Interviewer: The target is a bacterial MarR family protein.

Target sequence: MAIQEKEPGFPFYVASRLISQAYREPLEALGLTYPQYLVMLCLWEEDGLMVSQIGDKLSLDSGTLTPLLKRLEAMNLVKRERSEEDERRVEMSRPEIA

Starting minibinder: QITYLYSREYRNENYRVRVTRVRYGDYSIIRPLIRHKGRKVFLGAIYRKDGKILYLFPPKFVKSEEEGREAFEEALEEAIEIIEEEEEEQ

In silico complex, binder last:
Amino acid sequence: MAIQEKEPGFPFYVASRLISQAYREPLEALGLTYPQYLVMLCLWEEDGLMVSQIGDKLSLDSGTLTPLLKRLEAMNLVKRERSEEDERRVEMSRPEIA
Amino acid sequence: QITYLYSREYRNENYRVRVTRVRYGDYSIIRPLIRHKGRKVFLGAIYRKDGKILYLFPPKFVKSEEEGREAFEEALEEAIEIIEEEEEEQ
């Protein structure tokens, strides 16, 4: 296709569209945005991360992360655990025994 | 070569999340099952040893525990293939 041969960004555009479509309905059913999902993945892998550590893992700055974490906290998916050493620590909702 | 590290459940008023984490070599594979408002979605990622994401699995609706187990088995087989391709490129 001529546009694909002459526009080097077009293959990335198509790939991004297809990925977004695959995630749209499942994430919408969960009430999560894609960045919120990525944050939850980080915390499911490793609890008790600081905001800066989450940002480093996801290449997101604190200005982007703070509203995301506040929303997740309001949804009771994340709790902020204050340590005596660092009040910025973030922790998952506490586990329940099944 | 697959090592099961844990399976944990997180619950609140609106969400139930079961996270299964396994290890293959130096890689960690995470497969959360999230239940919300009657919907069940299997999600997942492969992590490198340094904690960065190698691969995000496409999310998958599931309707039963049996379908969830099948999705988990497929994801593990796919994860092994992805990891082995990554090892060959190094």

Designer: Every structure and outcome here comes from prediction, with no binding measured.

Interviewer: What does Y15R do to the binder?

Designer: Binder Tyr15, on the second strand, lies against target Leu30, Met75 and Leu77 and hydrogen-bonds to the Leu30 backbone. Predicted affinity rises, so this becomes the working design. Arg15 keeps that bond and both leucines but lets go of Met75. Its long stem may replace the ring adequately, while the gain may come from elsewhere, such as a new salt bridge between binder Arg39 and target Glu25.

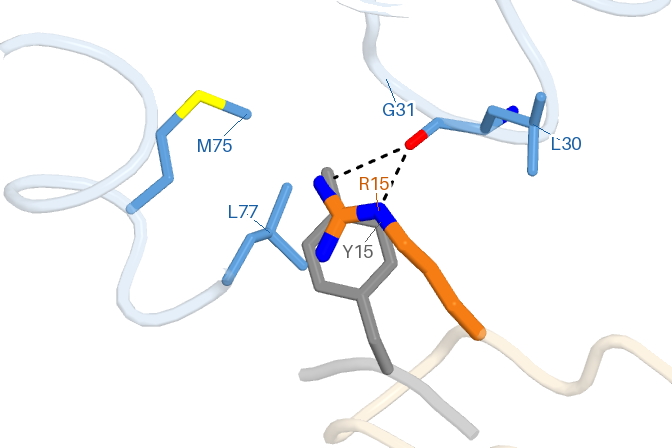
Y15R near target Leu30, Met75 and Leu77, with the old side chain gray, the new one orange and the target's residues blue. Here and below, any dashes link polar atoms that lie close in one sampled model; the discussion ignores those that don't recur across predictions.

Interviewer: What about E9K with H36Y?

Designer: Binder Glu9 has no lasting target contact, and His36 rests on target Glu25 and Ala29. The pair scores level with the working design and is not kept. Lys9 only grazes the target, Tyr36 shifts to target Leu30, and the Arg39 salt bridge disappears, so gains and losses may cancel.

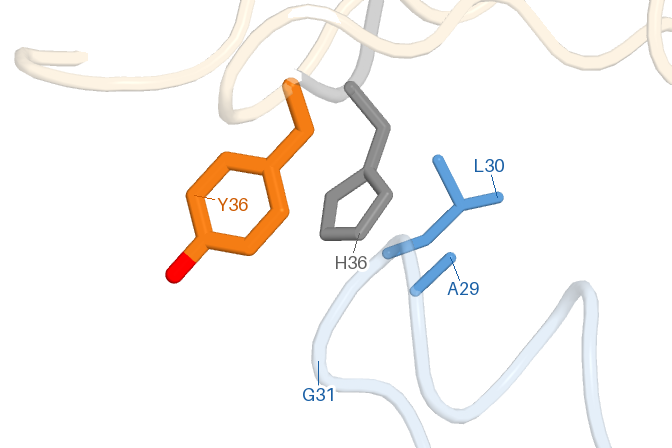
H36Y overlaid beside target Ala29, Leu30 and Gly31.

Interviewer: And L56M?

Designer: Binder Leu56, on the sixth strand, meets target Leu38. Predicted affinity holds steady, and leucine stays. Met56 also reaches target Tyr37 and Leu41, but a flexible chain may pay for its extra reach in lost freedom.

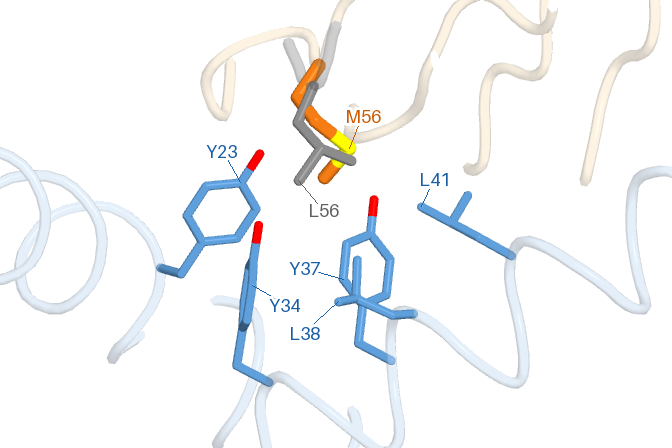
L56M beside target Tyr37, Leu38 and Leu41.

Interviewer: How does I34H with F57W fare?

Designer: Binder Ile34 sits against target Leu30, and the backbone of loop residue Phe57 hydrogen-bonds to target Tyr23. This design scores far below the working design, with no reliable placement on the target. A polar histidine may suit the leucine poorly, or tryptophan may disturb the loop.

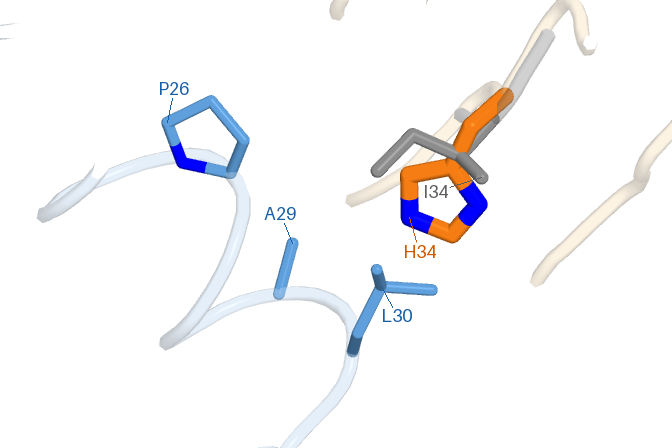
I34H overlaid near target Pro26, Ala29 and Leu30.

Interviewer: What happens with I30H?

Designer: Binder Ile30, on the third strand, presses against target Trp44 and Glu45. Predicted affinity falls sharply, and the binding mode becomes uncertain. Histidine probably cannot reproduce isoleucine's branched, nonpolar fit beside the tryptophan.

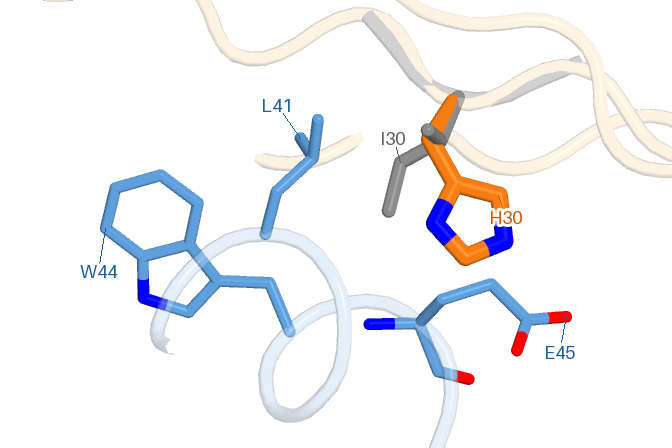
I30H overlaid near target Leu41, Trp44 and Glu45.

Interviewer: Take H36N with P58L.

Designer: Binder His36 touches target Glu25 and Ala29, while Pro58 just brushes target Tyr23. Together they score far below the working design. Asn36 retains only Ala29, Leu58 makes little contact, and binder Asn12 loses its bond to the backbone of target Asn76. Reduced packing or a loop loosened by losing proline could be responsible.

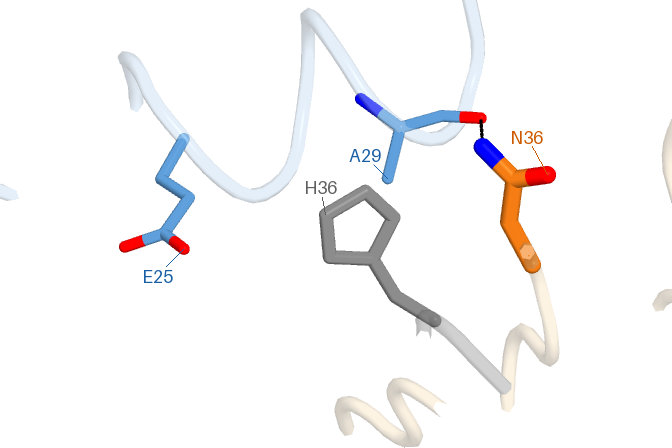
H36N beside target Glu25 and Ala29.

Interviewer: What of Y10H with G44K?

Designer: Binder Tyr10, on the first strand, contacts target Trp44, Met92 and Pro95, and the backbone of binder Gly44 bonds to target Tyr37. There is a steep fall in predicted affinity, and no dependable complex emerges. Histidine offers less nonpolar surface, and lysine may crowd the glycine's place; either could matter.

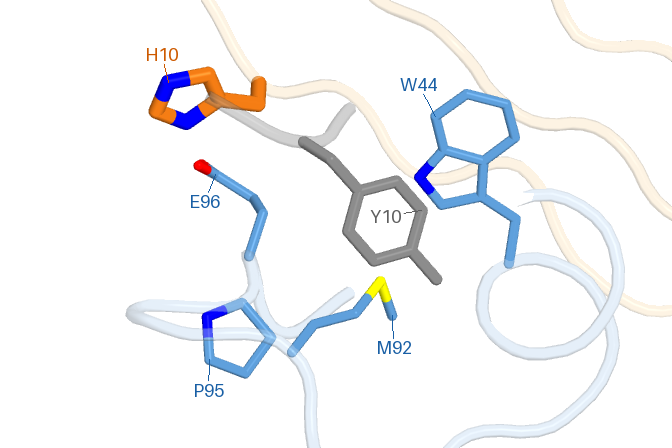
Y10H overlaid near target Trp44, Met92 and Pro95.

Interviewer: And G51E with F57K?

Designer: Both are in binder loops, where Gly51 skims target Lys57 and Phe57 makes its backbone bond to target Tyr23. The result scores far below the working design and has no settled position. Lysine could make the same backbone bond, so the trouble may lie in the shape of either loop.

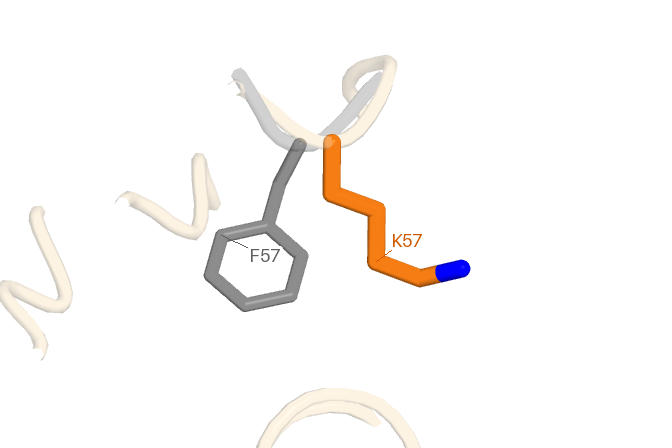
F57K overlaid, with no target residue near enough to draw.

Interviewer: How about Y10L with P59M?

Designer: Binder Tyr10 covers target Trp44, Met92 and Pro95, and Pro59 nestles against target Ala22, Tyr23 and Pro26. Predicted affinity falls a long way, leaving the pose in doubt. Both replacements are nonpolar, which suggests that ring shape or rigidity matters at one site at least.

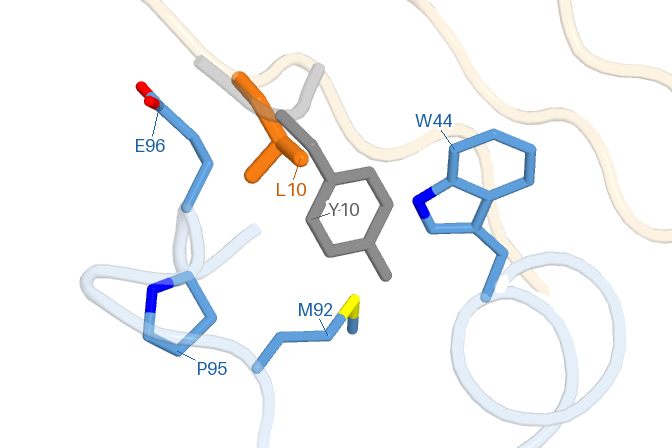
Y10L overlaid near target Trp44, Met92 and Pro95.

Interviewer: What does S28I do?

Designer: Binder Ser28, on the third strand, is only lightly in touch with target Glu45. The mutant scores below the working design. Ile28 is just as loosely engaged, and it probably suits a carboxylate less well than a hydroxyl that can hydrogen-bond.

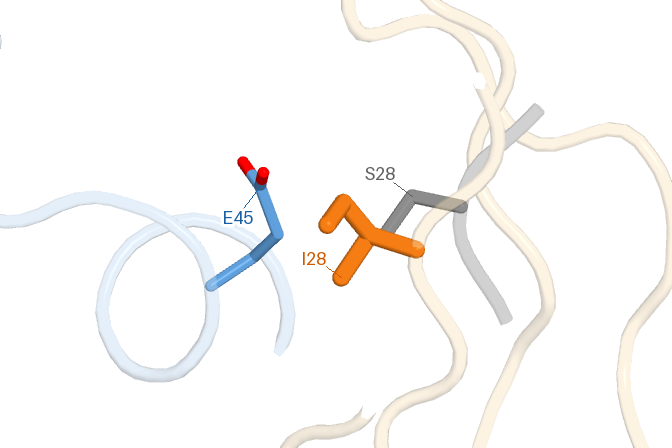
S28I beside target Glu45.

Interviewer: And V17K?

Designer: Binder Val17, on the second strand, leans on target Trp44. Predicted affinity falls heavily, and the binder cannot be placed with confidence. The likely cost is burying a charge in a nonpolar patch.

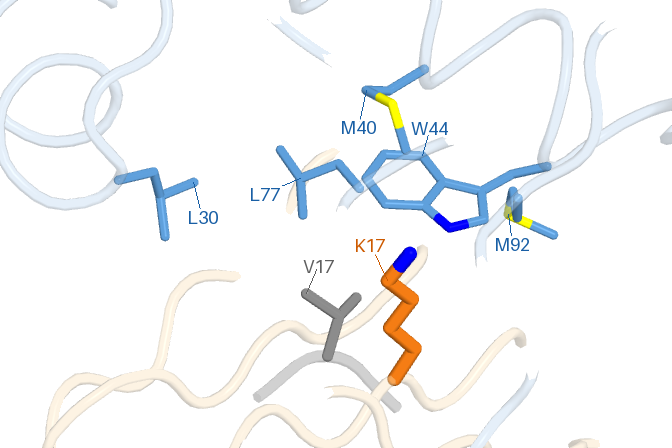
V17K among target Leu30, Trp44, Leu77 and Met92.

Interviewer: What comes of Y10I with R21Y?

Designer: Binder Tyr10 lies on target Trp44, Met92 and Pro95, and Arg21 forms a salt bridge with target Glu45. This pair scores far below the working design, without a trustworthy pose. It removes both an aromatic contact and a charge pair. Every Tyr10 replacement has come with another mutation, so the tyrosine's importance remains an inference.

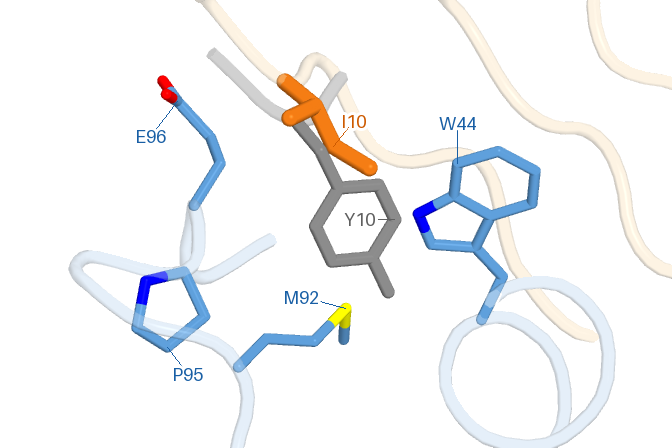
Y10I overlaid near target Trp44, Met92 and Pro95.

Interviewer: What about R31F?

Designer: Binder Arg31, on the third strand, makes no persistent contact with the target. The mutant scores above the working design and takes its place. Phe31 makes none either, and both the Arg39 salt bridge and the Gly44 backbone bond are lost, so the contacts do not explain the gain. Phenylalanine may steady the binder's own fold.

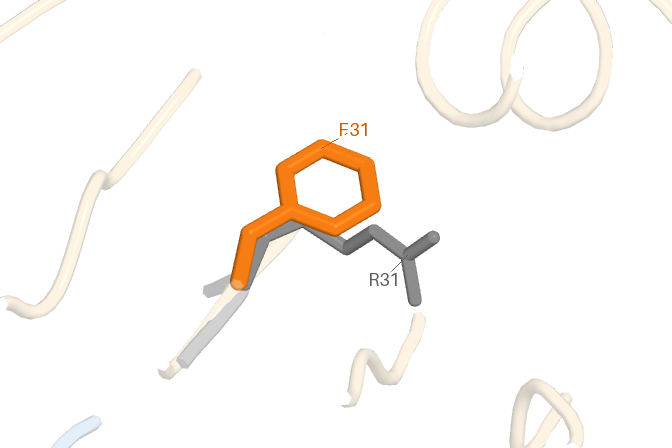
R31F, with no target residue within drawing range.

Interviewer: How does R21S with G44Q go?

Designer: Binder Arg21 pairs with target Glu45 and bonds to the backbones of target Trp44 and Glu45, while binder Gly44 hardly reaches target Tyr37. Predicted affinity falls drastically, and no convincing arrangement appears. Serine is too short and lacks the charge to stand in for arginine, though losing the glycine may also hurt.

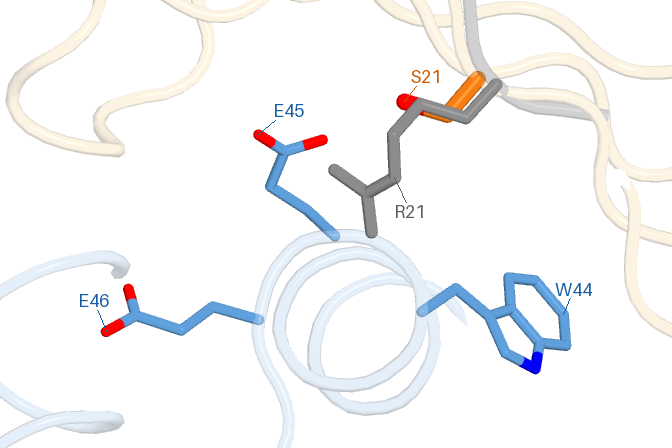
R21S near target Trp44, Glu45 and Glu46.

Interviewer: And R11K with A45D?

Designer: Binder Arg11 grazes target Pro95, and Ala45, on the fifth strand, sits against target Leu41. The combination scores far below the working design. Lys11 gains a salt bridge with target Glu96, while Asp45 remains against Leu41. A charge pressed onto leucine is the likelier cause, although neither mutation is tested alone.

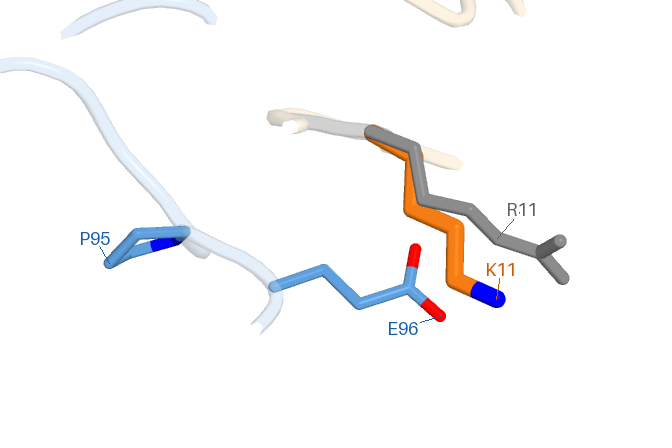
R11K beside target Pro95 and Glu96.

Interviewer: What does K52R bring?

Designer: Binder Lys52, in a loop, has no regular partner on the target. Predicted affinity is essentially unchanged, and lysine stays. Arg52 reaches target Pro8, a contact that seems too peripheral to matter.

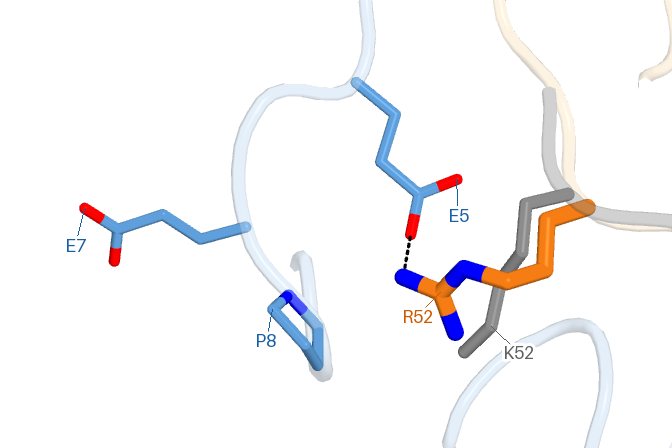
K52R near target Glu5, Glu7 and Pro8.

Interviewer: What about I34M?

Designer: Binder Ile34 touches target Leu30 and Trp44. The design scores about even with the working design, which stays as it is. Met34 keeps both contacts and adds target Leu32, so the site appears to accept another nonpolar shape without rewarding it.

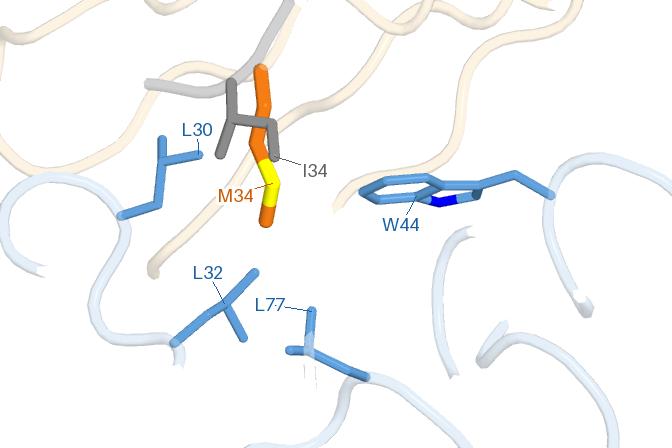
I34M among target Leu30, Leu32, Trp44 and Leu77.

Interviewer: And V41I?

Designer: Binder Val41, on the fourth strand, fits against target Pro26 and Leu30. Predicted affinity falls. Ile41 trades Pro26 for target Ala29, while binder Tyr10 leaves target Trp44 and binder Asn12 loses its bonds to the backbones of target Met75 and Asn76. The extra carbon may nudge the whole sheet out of position.

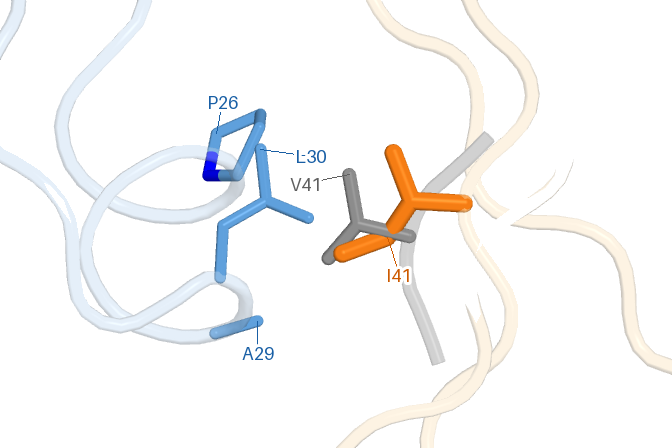
V41I beside target Pro26, Ala29 and Leu30.

Interviewer: How does I34M with Y47F fare?

Designer: Binder Ile34 meets target Leu30 and Trp44. Tyr47, on the fifth strand, lies against target Leu41 and Glu45 and hydrogen-bonds to the Leu41 backbone. The pair scores above the working design and is kept. Met34 again adds target Leu32, while Phe47 gives up the bond and picks up target Cys42. Since I34M alone makes little difference, Y47F probably tips the balance, at least alongside methionine. Without its hydroxyl, the ring may settle better on this nonpolar helix face.

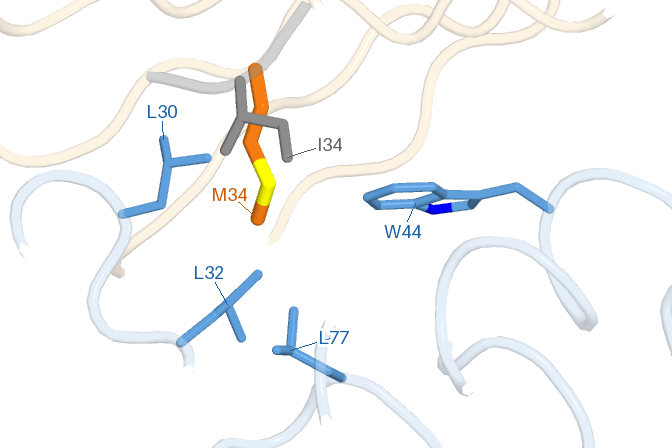
I34M, from the design also carrying Y47F, among target Leu30, Leu32, Trp44 and Leu77.

Interviewer: Which design is best overall?

Designer: That one, carrying Y15R, R31F, I34M and Y47F. It scores far above the start, with a confidently predicted interface.

Final sequence: QITYLYSREYRNENRRVRVTRVRYGDYSIIFPLMRHKGRKVFLGAIFRKDGKILYLFPPKFVKSEEEGREAFEEALEEAIEIIEEEEEEQ

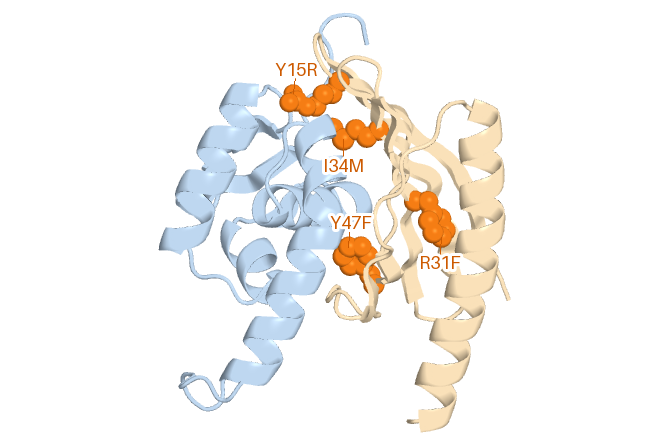
The final complex, with the target pale blue, the binder pale orange and the side chains that differ from the start as orange spheres.

Interviewer: What does this target want from a binder?

Designer: The predictions favor a nonpolar sheet face around target Trp44, supplied by binder Tyr10, Val17, Val19, Ile30, Pro32 and isoleucine or methionine at 34. Target Leu41 and Cys42 suit binder Phe47, with small Ala45 also against the leucine. Around target Pro26 and Leu30, compact binder Val41 is preferred to isoleucine, with Pro59 close by.

Polar groups are favored where they have partners: binder Arg21 and Ser28 at target Glu45, Arg15 at the target Leu30 backbone, and Asn12 at the backbones of target Met75 and Asn76. Away from the interface, phenylalanine is preferred at binder position 31.

The predictions argue against lysine at binder position 17, histidine at 30 and isoleucine at 28. Less certainly, because those mutations come in pairs, they discourage a charge at 45 and replacing Tyr10, Arg21, Phe57 or the loop glycines and prolines. Added contacts alone do not reliably raise predicted affinity.